User: The target is a cupin type-2 domain-containing protein from Actinomycetes: MAARTPLITRIRISAAHASEEFGMSCQRLIPWQSQEAADEPPIGAMACFLPAGTDSEPDCHDQDEVMVILSGSGTLRLAGEVTDFTVGDLLALPRNDEHVVSNPTGEPLSWISLYWPLHEPKGGPAA

The starting nanobody, numbered sequentially like the target, is: DVQLVESGGGLVQAGGSLRLSCAASGFTFSYHAMYWGRQAPGKGREWVSGINVKGDDTAYASSVKGRFTISRDNAKNTLYLQMNNLKPEDTALYYCAKLKSPFTPELYWGQGTQVTVSS

Predicted complex (target, then binder):
């Protein structure tokens, strides 16, 4: 009998599981990083970590995004608009506007980005 | 403006070696994982190899593993592919690439450098 795919998928969010890219540390959550996972949600998720006193690389994408702040404080600049935020805030970002996340504080910043639609990978490496 | 310029291709006999380079400009090279892909005549583009920002985590397509080595020099903004024990089926246009942004699988591709392996 083939092994049954788990009904519950759990991923531990941690800076130790993140990789440096785009001027920050990123842990990709959804799409699932294993083919054995089933019932993938139709929304993307990434945990992001930004050290004290740093900015992310400017980013612009064809997905809408929600940021949920897990720890720390910072600012979001999007299309010339600047918004301060702190832990517990939810920020909604429309697609196709360039944005930068800044951590001007002395403490680490972390958040989860949820984004949609979920695009199919193109030309990336096989793990 | 992002630019990826490949070089080092050429004609080589089977069993030979080549080293490809990709000169990057217009972005912070050290912030980006980098990839090599290739397109053989009459076929689609396929992934060949990838490397993380620090250069200490690499991956390879099964068809090239053990023969090809990806590396990078972040001080020179240059990506490399060392290709050893080349085979006629390695004949292709070789491209370097990077992701356009965090949420999209879409890649920015260079113009490519031709590798031709004679039997």

All structures and binding outcomes here are computed, not measured.

Does binding survive His32Ser/Val53Tyr in the binder intact?

Advisor: No, predicted binding weakens sharply. In the start, CDR1's His32 rests against target Phe22 and hydrogen-bonds to target Glu57, while CDR2's Val53 touches target Glu20. The mutant has no reliable pose. Serine may be too short or tyrosine too bulky, and the start remains the current lead.

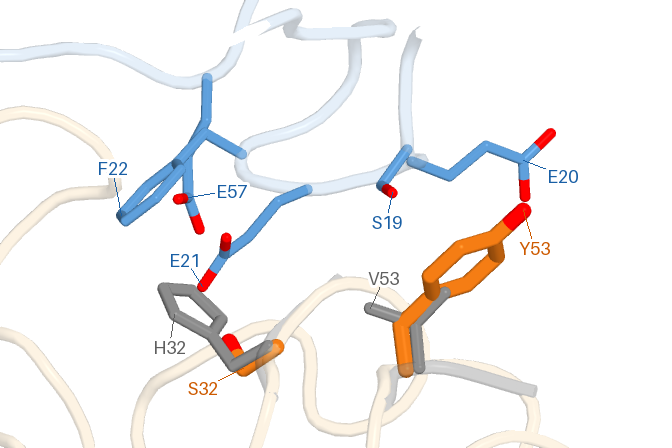
His32Ser/Val53Tyr is laid onto the starting pose near target Glu20, Phe22 and Glu57, with old side chains gray, new ones orange and target residues blue. In every panel, a dashed line is a polar contact in that particular model; the text goes by what most predictions agree on, which may be fewer bonds.

User: I'm worried Thr104Leu/Pro105Tyr might wreck binding. Should I be?

Advisor: No, it seems to leave predicted binding alone. In CDR3, Leu104 leans on target His119, which threonine only grazes. Pro105 lies along target His119 through Lys122, whereas tyrosine meets target Pro31 and Pro121. The gains and losses may cancel.

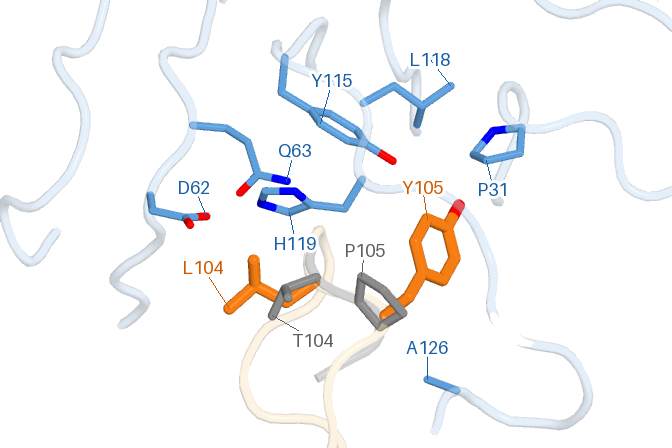
Thr104Leu/Pro105Tyr is shown with target Pro31, Gln63 and His119.

User: Is this binder improved by Leu99Gly/Pro105Ala?

Advisor: It appears not; the prediction hardly changes. CDR3's Leu99 only brushes target Glu21, Phe22 and Arg28, so glycine may have little to lose. Ala105 keeps target Pro121 and Lys122, and binder Ala33 gains a backbone hydrogen bond to target Glu21.

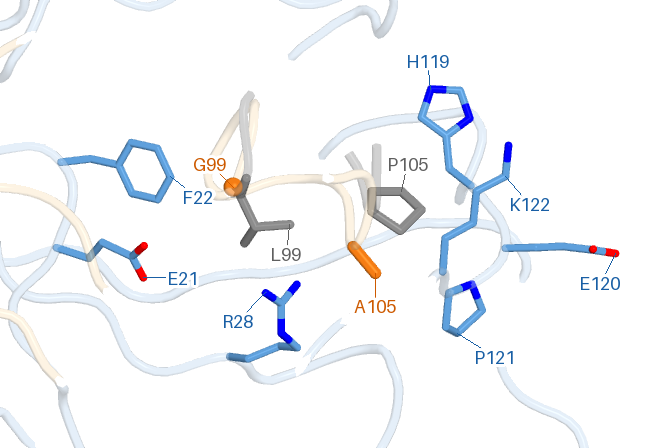
Leu99Gly/Pro105Ala is shown with target Glu21, Phe22, Pro121 and Lys122.

User: Say what Tyr31Arg/Phe103Tyr does to the interaction.

Advisor: It loosens the modelled interaction. CDR1's Tyr31 hydrogen-bonds backbone to backbone with target Phe22, and CDR3's Phe103 nestles among target Met46, His61, Glu65, Ser113 and Tyr115. The mutant cannot be placed confidently. The added hydroxyl may crowd that pocket, or arginine may replace the ring poorly.

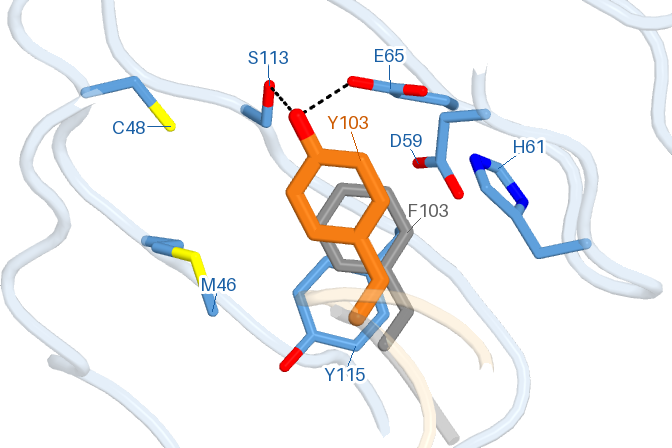
Phe103Tyr is shown with target Met46, His61, Glu65 and Tyr115.

User: What happens to binding when the binder carries Tyr35Leu/Leu99Val?

Advisor: Binding is expected to deteriorate. Val99 settles against target Phe22, but CDR1's Leu35 loses tyrosine's contact with target Pro125. That loss may outweigh the gain, though neither swap is tested alone.

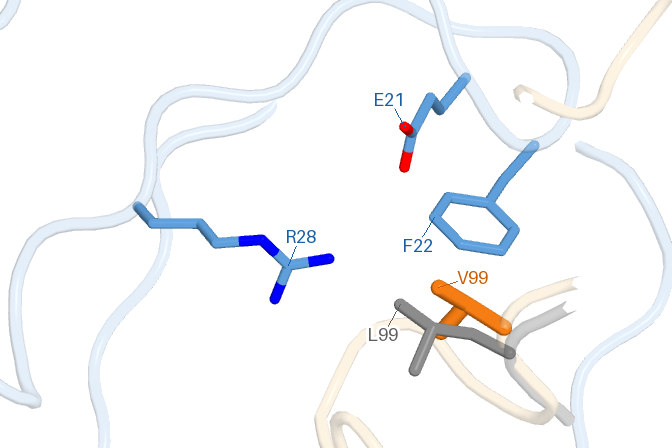
Leu99Val is shown with target Glu21, Phe22 and Arg28.

User: Does binding survive His32Asn/Lys54Asn intact?

Advisor: No, it is predicted to weaken greatly, and no dependable pose emerges. CDR2's Lys54 only skims target Glu20, so losing histidine's fit against target Phe22 and Glu57 seems the likelier cause.

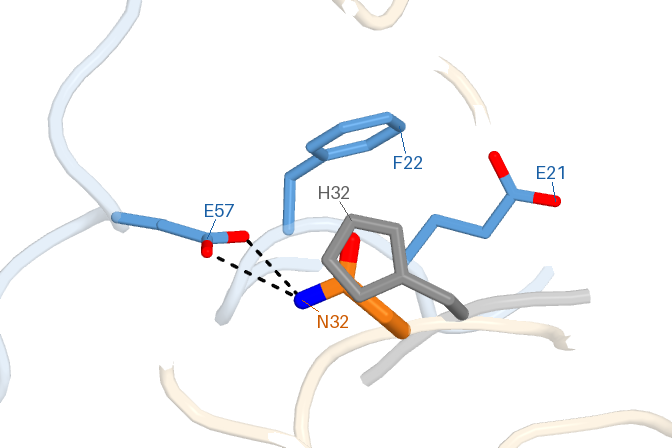
His32Asn is shown with target Glu21, Phe22 and Glu57.

User: Should I worry that Phe103Leu/Pro105Asp might wreck binding?

Advisor: No, computed binding stays about the same. Leu103 touches the same pocket residues as phenylalanine, suggesting that an aromatic ring is optional, and its backbone hydrogen bond moves from target Gln63 to Tyr115. Asp105 retains only target Pro121.

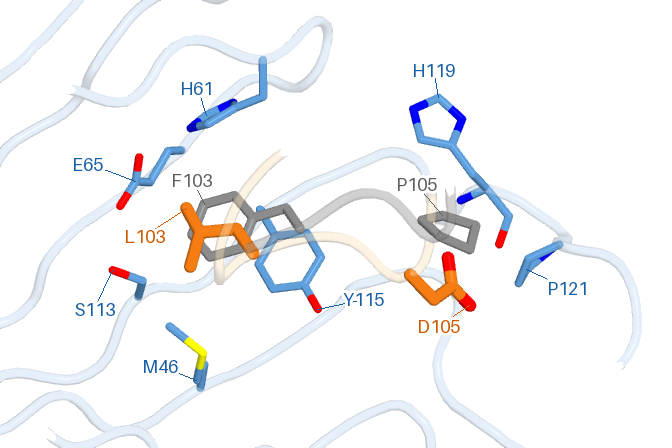
Phe103Leu/Pro105Asp is shown with target Met46, His61, Tyr115 and Pro121.

User: Is the binder improved by Leu99Asn?

Advisor: It appears not; predicted binding worsens greatly, leaving no trustworthy pose. Leucine's faint contacts don't explain this, especially as a mutant with glycine here holds level.

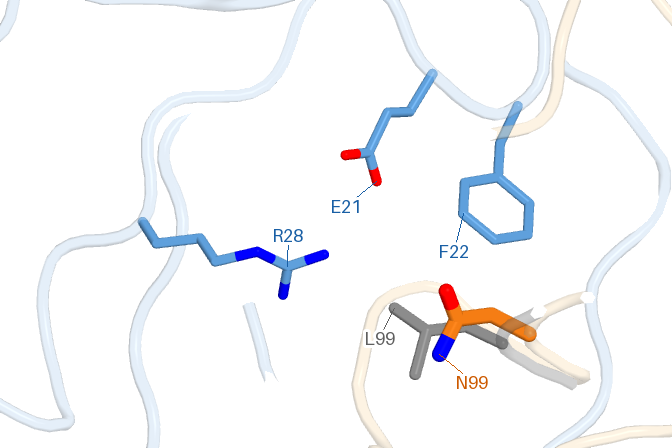
Leu99Asn is shown with target Glu21, Phe22 and Arg28.

User: Say what Pro105Trp does to the interaction.

Advisor: Nothing notable; the modelled interaction holds. Tryptophan keeps target Pro121 but gives up His119, Glu120 and Lys122, so those contacts seem dispensable for this position. The start is still the current lead.

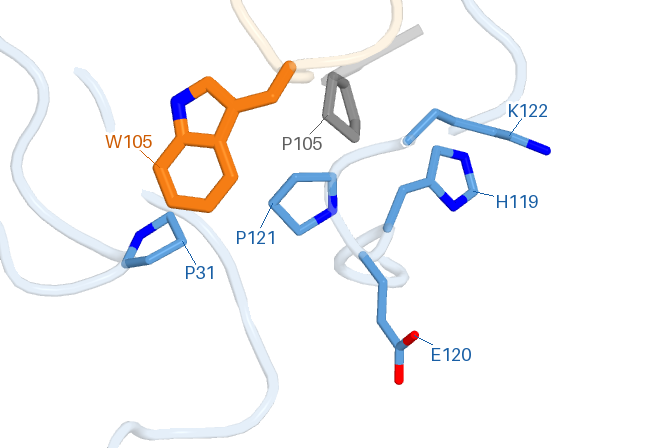
Pro105Trp is shown with target Pro31 and His119 through Lys122.

User: What happens to binding with Lys54Asn/Phe103Trp?

Advisor: Predicted binding deteriorates badly, and the mutant's placement is uncertain. Tryptophan may overfill the pocket that holds Phe103. However, Lys54Asn also appears in another much weaker mutant, so it may share the blame.

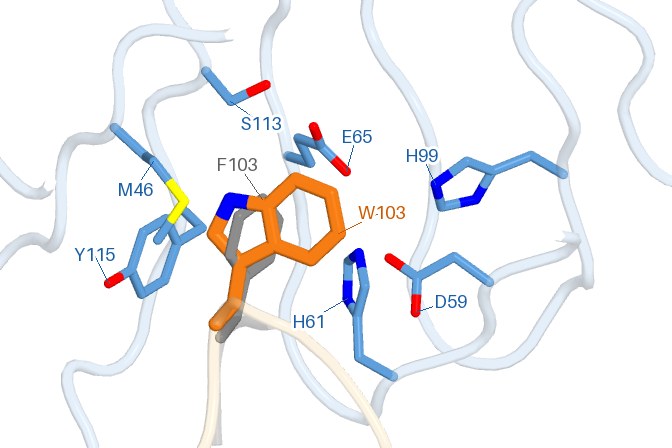
Phe103Trp is shown with target Met46, His61, Glu65 and Tyr115.

User: Does binding survive Leu99Lys/Pro102Val intact?

Advisor: Yes, and it is predicted to improve. Lys99 forms a salt bridge with target Glu21 and rests on Phe22, despite the like charge of target Arg28 nearby. At CDR3 position 102, valine keeps target Phe22, trades Met46 for Met24, and shifts the backbone hydrogen bond from Arg28 to Asp59. Binder Thr28 also gains hydrogen bonds to target Glu57, while binder His32 loses its own. The new charge pair plausibly helps, but the swaps aren't separated. This mutant becomes the current lead.

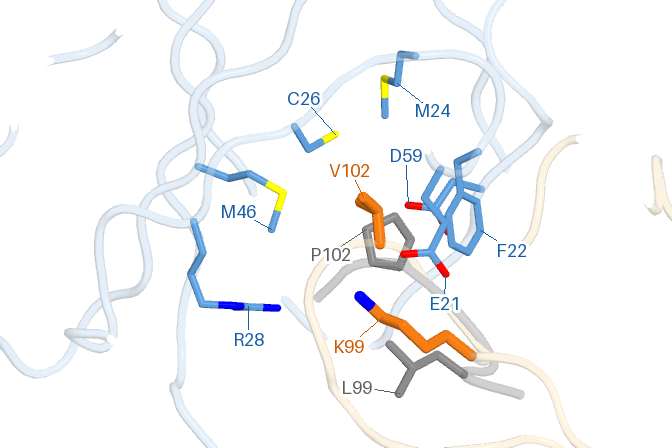
Leu99Lys/Pro102Val is shown with target Glu21, Phe22, Met24, Arg28 and Asp59.

User: I'm worried Tyr31Leu might hurt the current lead. Should I be?

Advisor: Yes, binding is predicted to worsen. Leucine keeps the backbone hydrogen bond to target Phe22 and still touches Gly23 and Glu57, but no longer packs against Phe22. An aromatic neighbor probably suits that ring better.

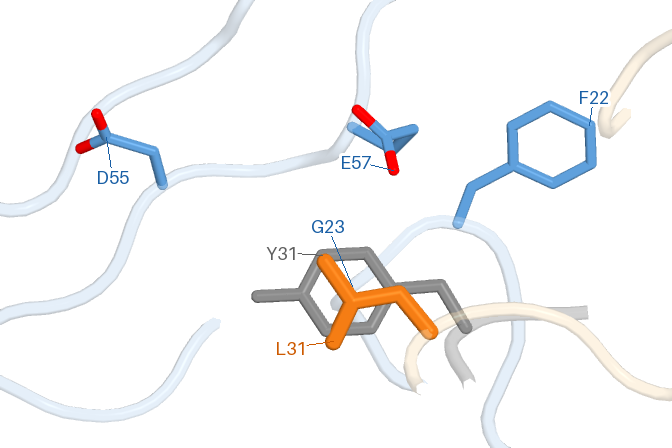
Tyr31Leu is shown with target Phe22, Gly23 and Glu57.

User: Is the current lead improved by Glu106Ile?

Advisor: It appears not; computed binding worsens. CDR3's Glu106 lies against target Lys122, whereas isoleucine merely grazes target His119. An acidic side chain likely suits that lysine better than a hydrophobic one.

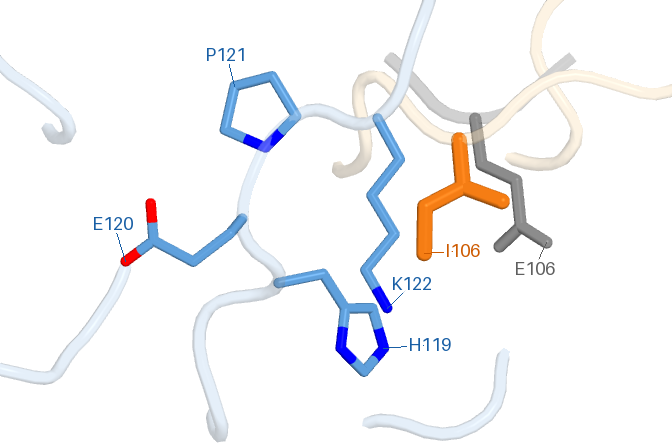
Glu106Ile is shown with target His119 through Lys122.

User: Say what Phe103His/Glu106Asp does to the interaction.

Advisor: Nothing notable; the predicted interaction holds. His103 stays in the pocket, losing target Ser113 but hydrogen-bonding to Glu65, while the shorter Asp106 scarcely reaches target Lys122. These effects may offset each other, and neither swap is kept.

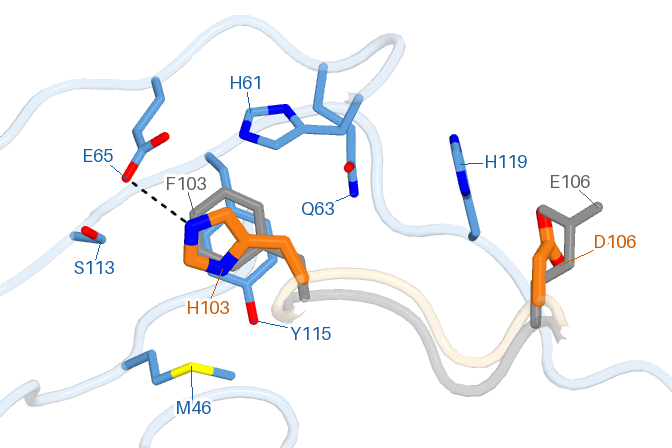
Phe103His/Glu106Asp is shown with target His61, Glu65, Ser113 and His119.

User: What happens to binding when the current lead carries Lys98Arg/Pro105Asp?

Advisor: Binding is expected to improve. In CDR3, Lys98 has no stable partner, but arginine reaches target Phe22. Asp105 exchanges proline's contact with target Pro121 for a salt bridge to target Arg28, perhaps easing the repulsion near binder Lys99. That bridge is absent from the earlier Asp105 mutant, so context seems to matter. Either swap could drive the gain, and both join the current lead.

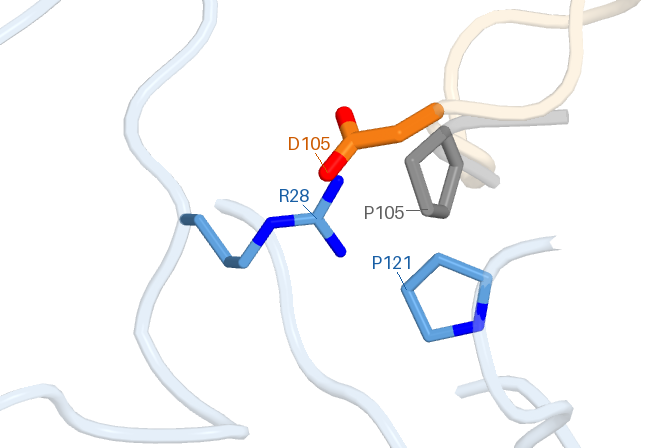
Pro105Asp is shown with target Arg28 and Pro121.

User: Does binding survive Ala33Pro intact?

Advisor: Yes, and modelled binding improves. CDR1's Ala33 hardly reaches target Glu21, whereas proline sits against it, as binder Val102 now does too. Proline's ring may add contact while steadying the loop. The swap joins the current lead.

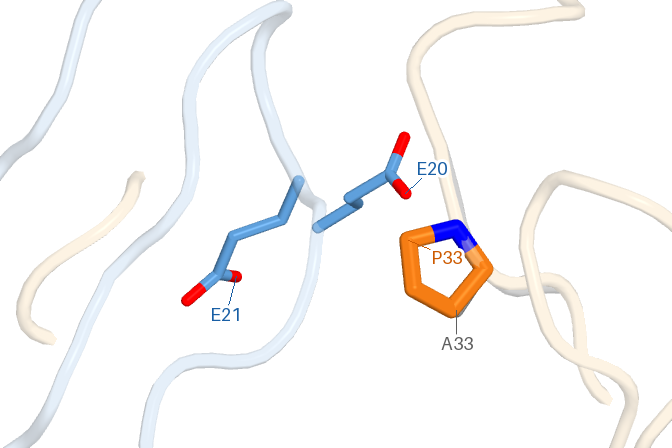
Ala33Pro is shown with target Glu20 and Glu21.

User: Should I worry that Val102Pro/Phe103Pro might wreck binding?

Advisor: Yes, predicted binding is far worse, with no convincing pose. In the current lead, Val102 touches target Glu21, Phe22, Cys26 and Met46 and makes a backbone hydrogen bond to Asp59, while binder Phe103 fills the pocket. Proline lacks a backbone hydrogen-bond donor and restricts loop shape. The start accommodates Pro102, so Pro103 or the consecutive pair is the likelier problem. Neither swap is kept.

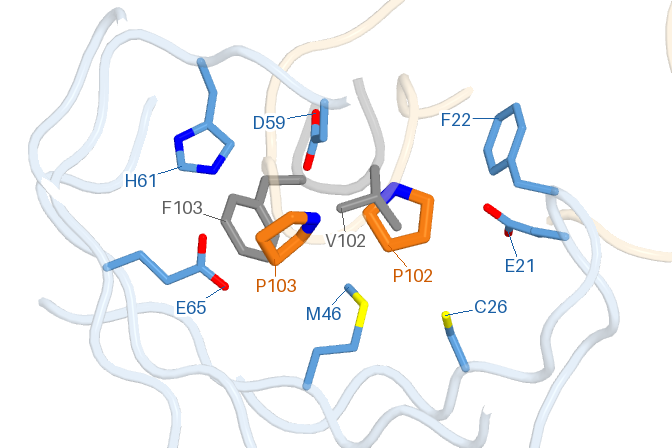
Val102Pro/Phe103Pro is shown with target Phe22, Met46, Asp59 and His61.

User: Which design ranks best overall?

Advisor: The one carrying Ala33Pro/Lys98Arg/Leu99Lys/Pro102Val/Pro105Asp, predicted to bind far better than the start: DVQLVESGGGLVQAGGSLRLSCAASGFTFSYHPMYWGRQAPGKGREWVSGINVKGDDTAYASSVKGRFTISRDNAKNTLYLQMNNLKPEDTALYYCARKKSVFTDELYWGQGTQVTVSS

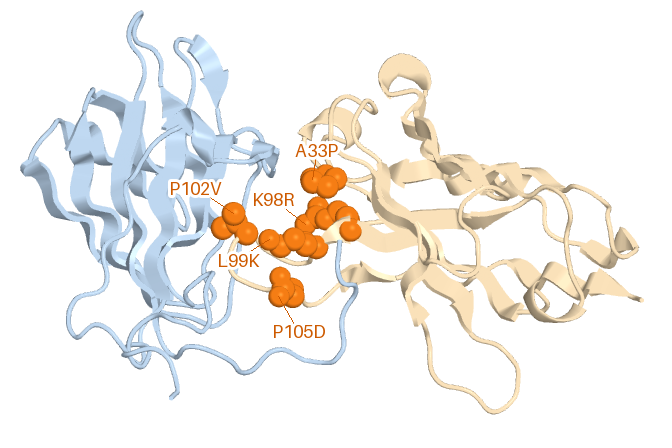
The final complex shows the target in pale blue and the binder in pale orange, with side chains that differ from the start as orange spheres.

User: What does this target want from a binder?

Advisor: The predictions favor surrounding target Phe22 with binder Tyr31, His32, Arg98 and Val102, setting binder Pro33 against target Glu21, and offering target Glu57 hydrogen bonds from binder Thr28 and His32. They also favor complementary charges in CDR3: Lys99 for target Glu21, Asp105 for target Arg28 and Glu106 for target Lys122. The target pocket around Met46, His61 and Tyr115 suits phenylalanine at binder position 103, with leucine and histidine tolerated in paired swaps.

In the binder, they disfavor leucine at 31, asparagine at 99 and isoleucine at 106. Less certainly, because the evidence comes from pairs, they also argue against small polar replacements for His32, leucine at 35, and tyrosine, tryptophan or proline at 103.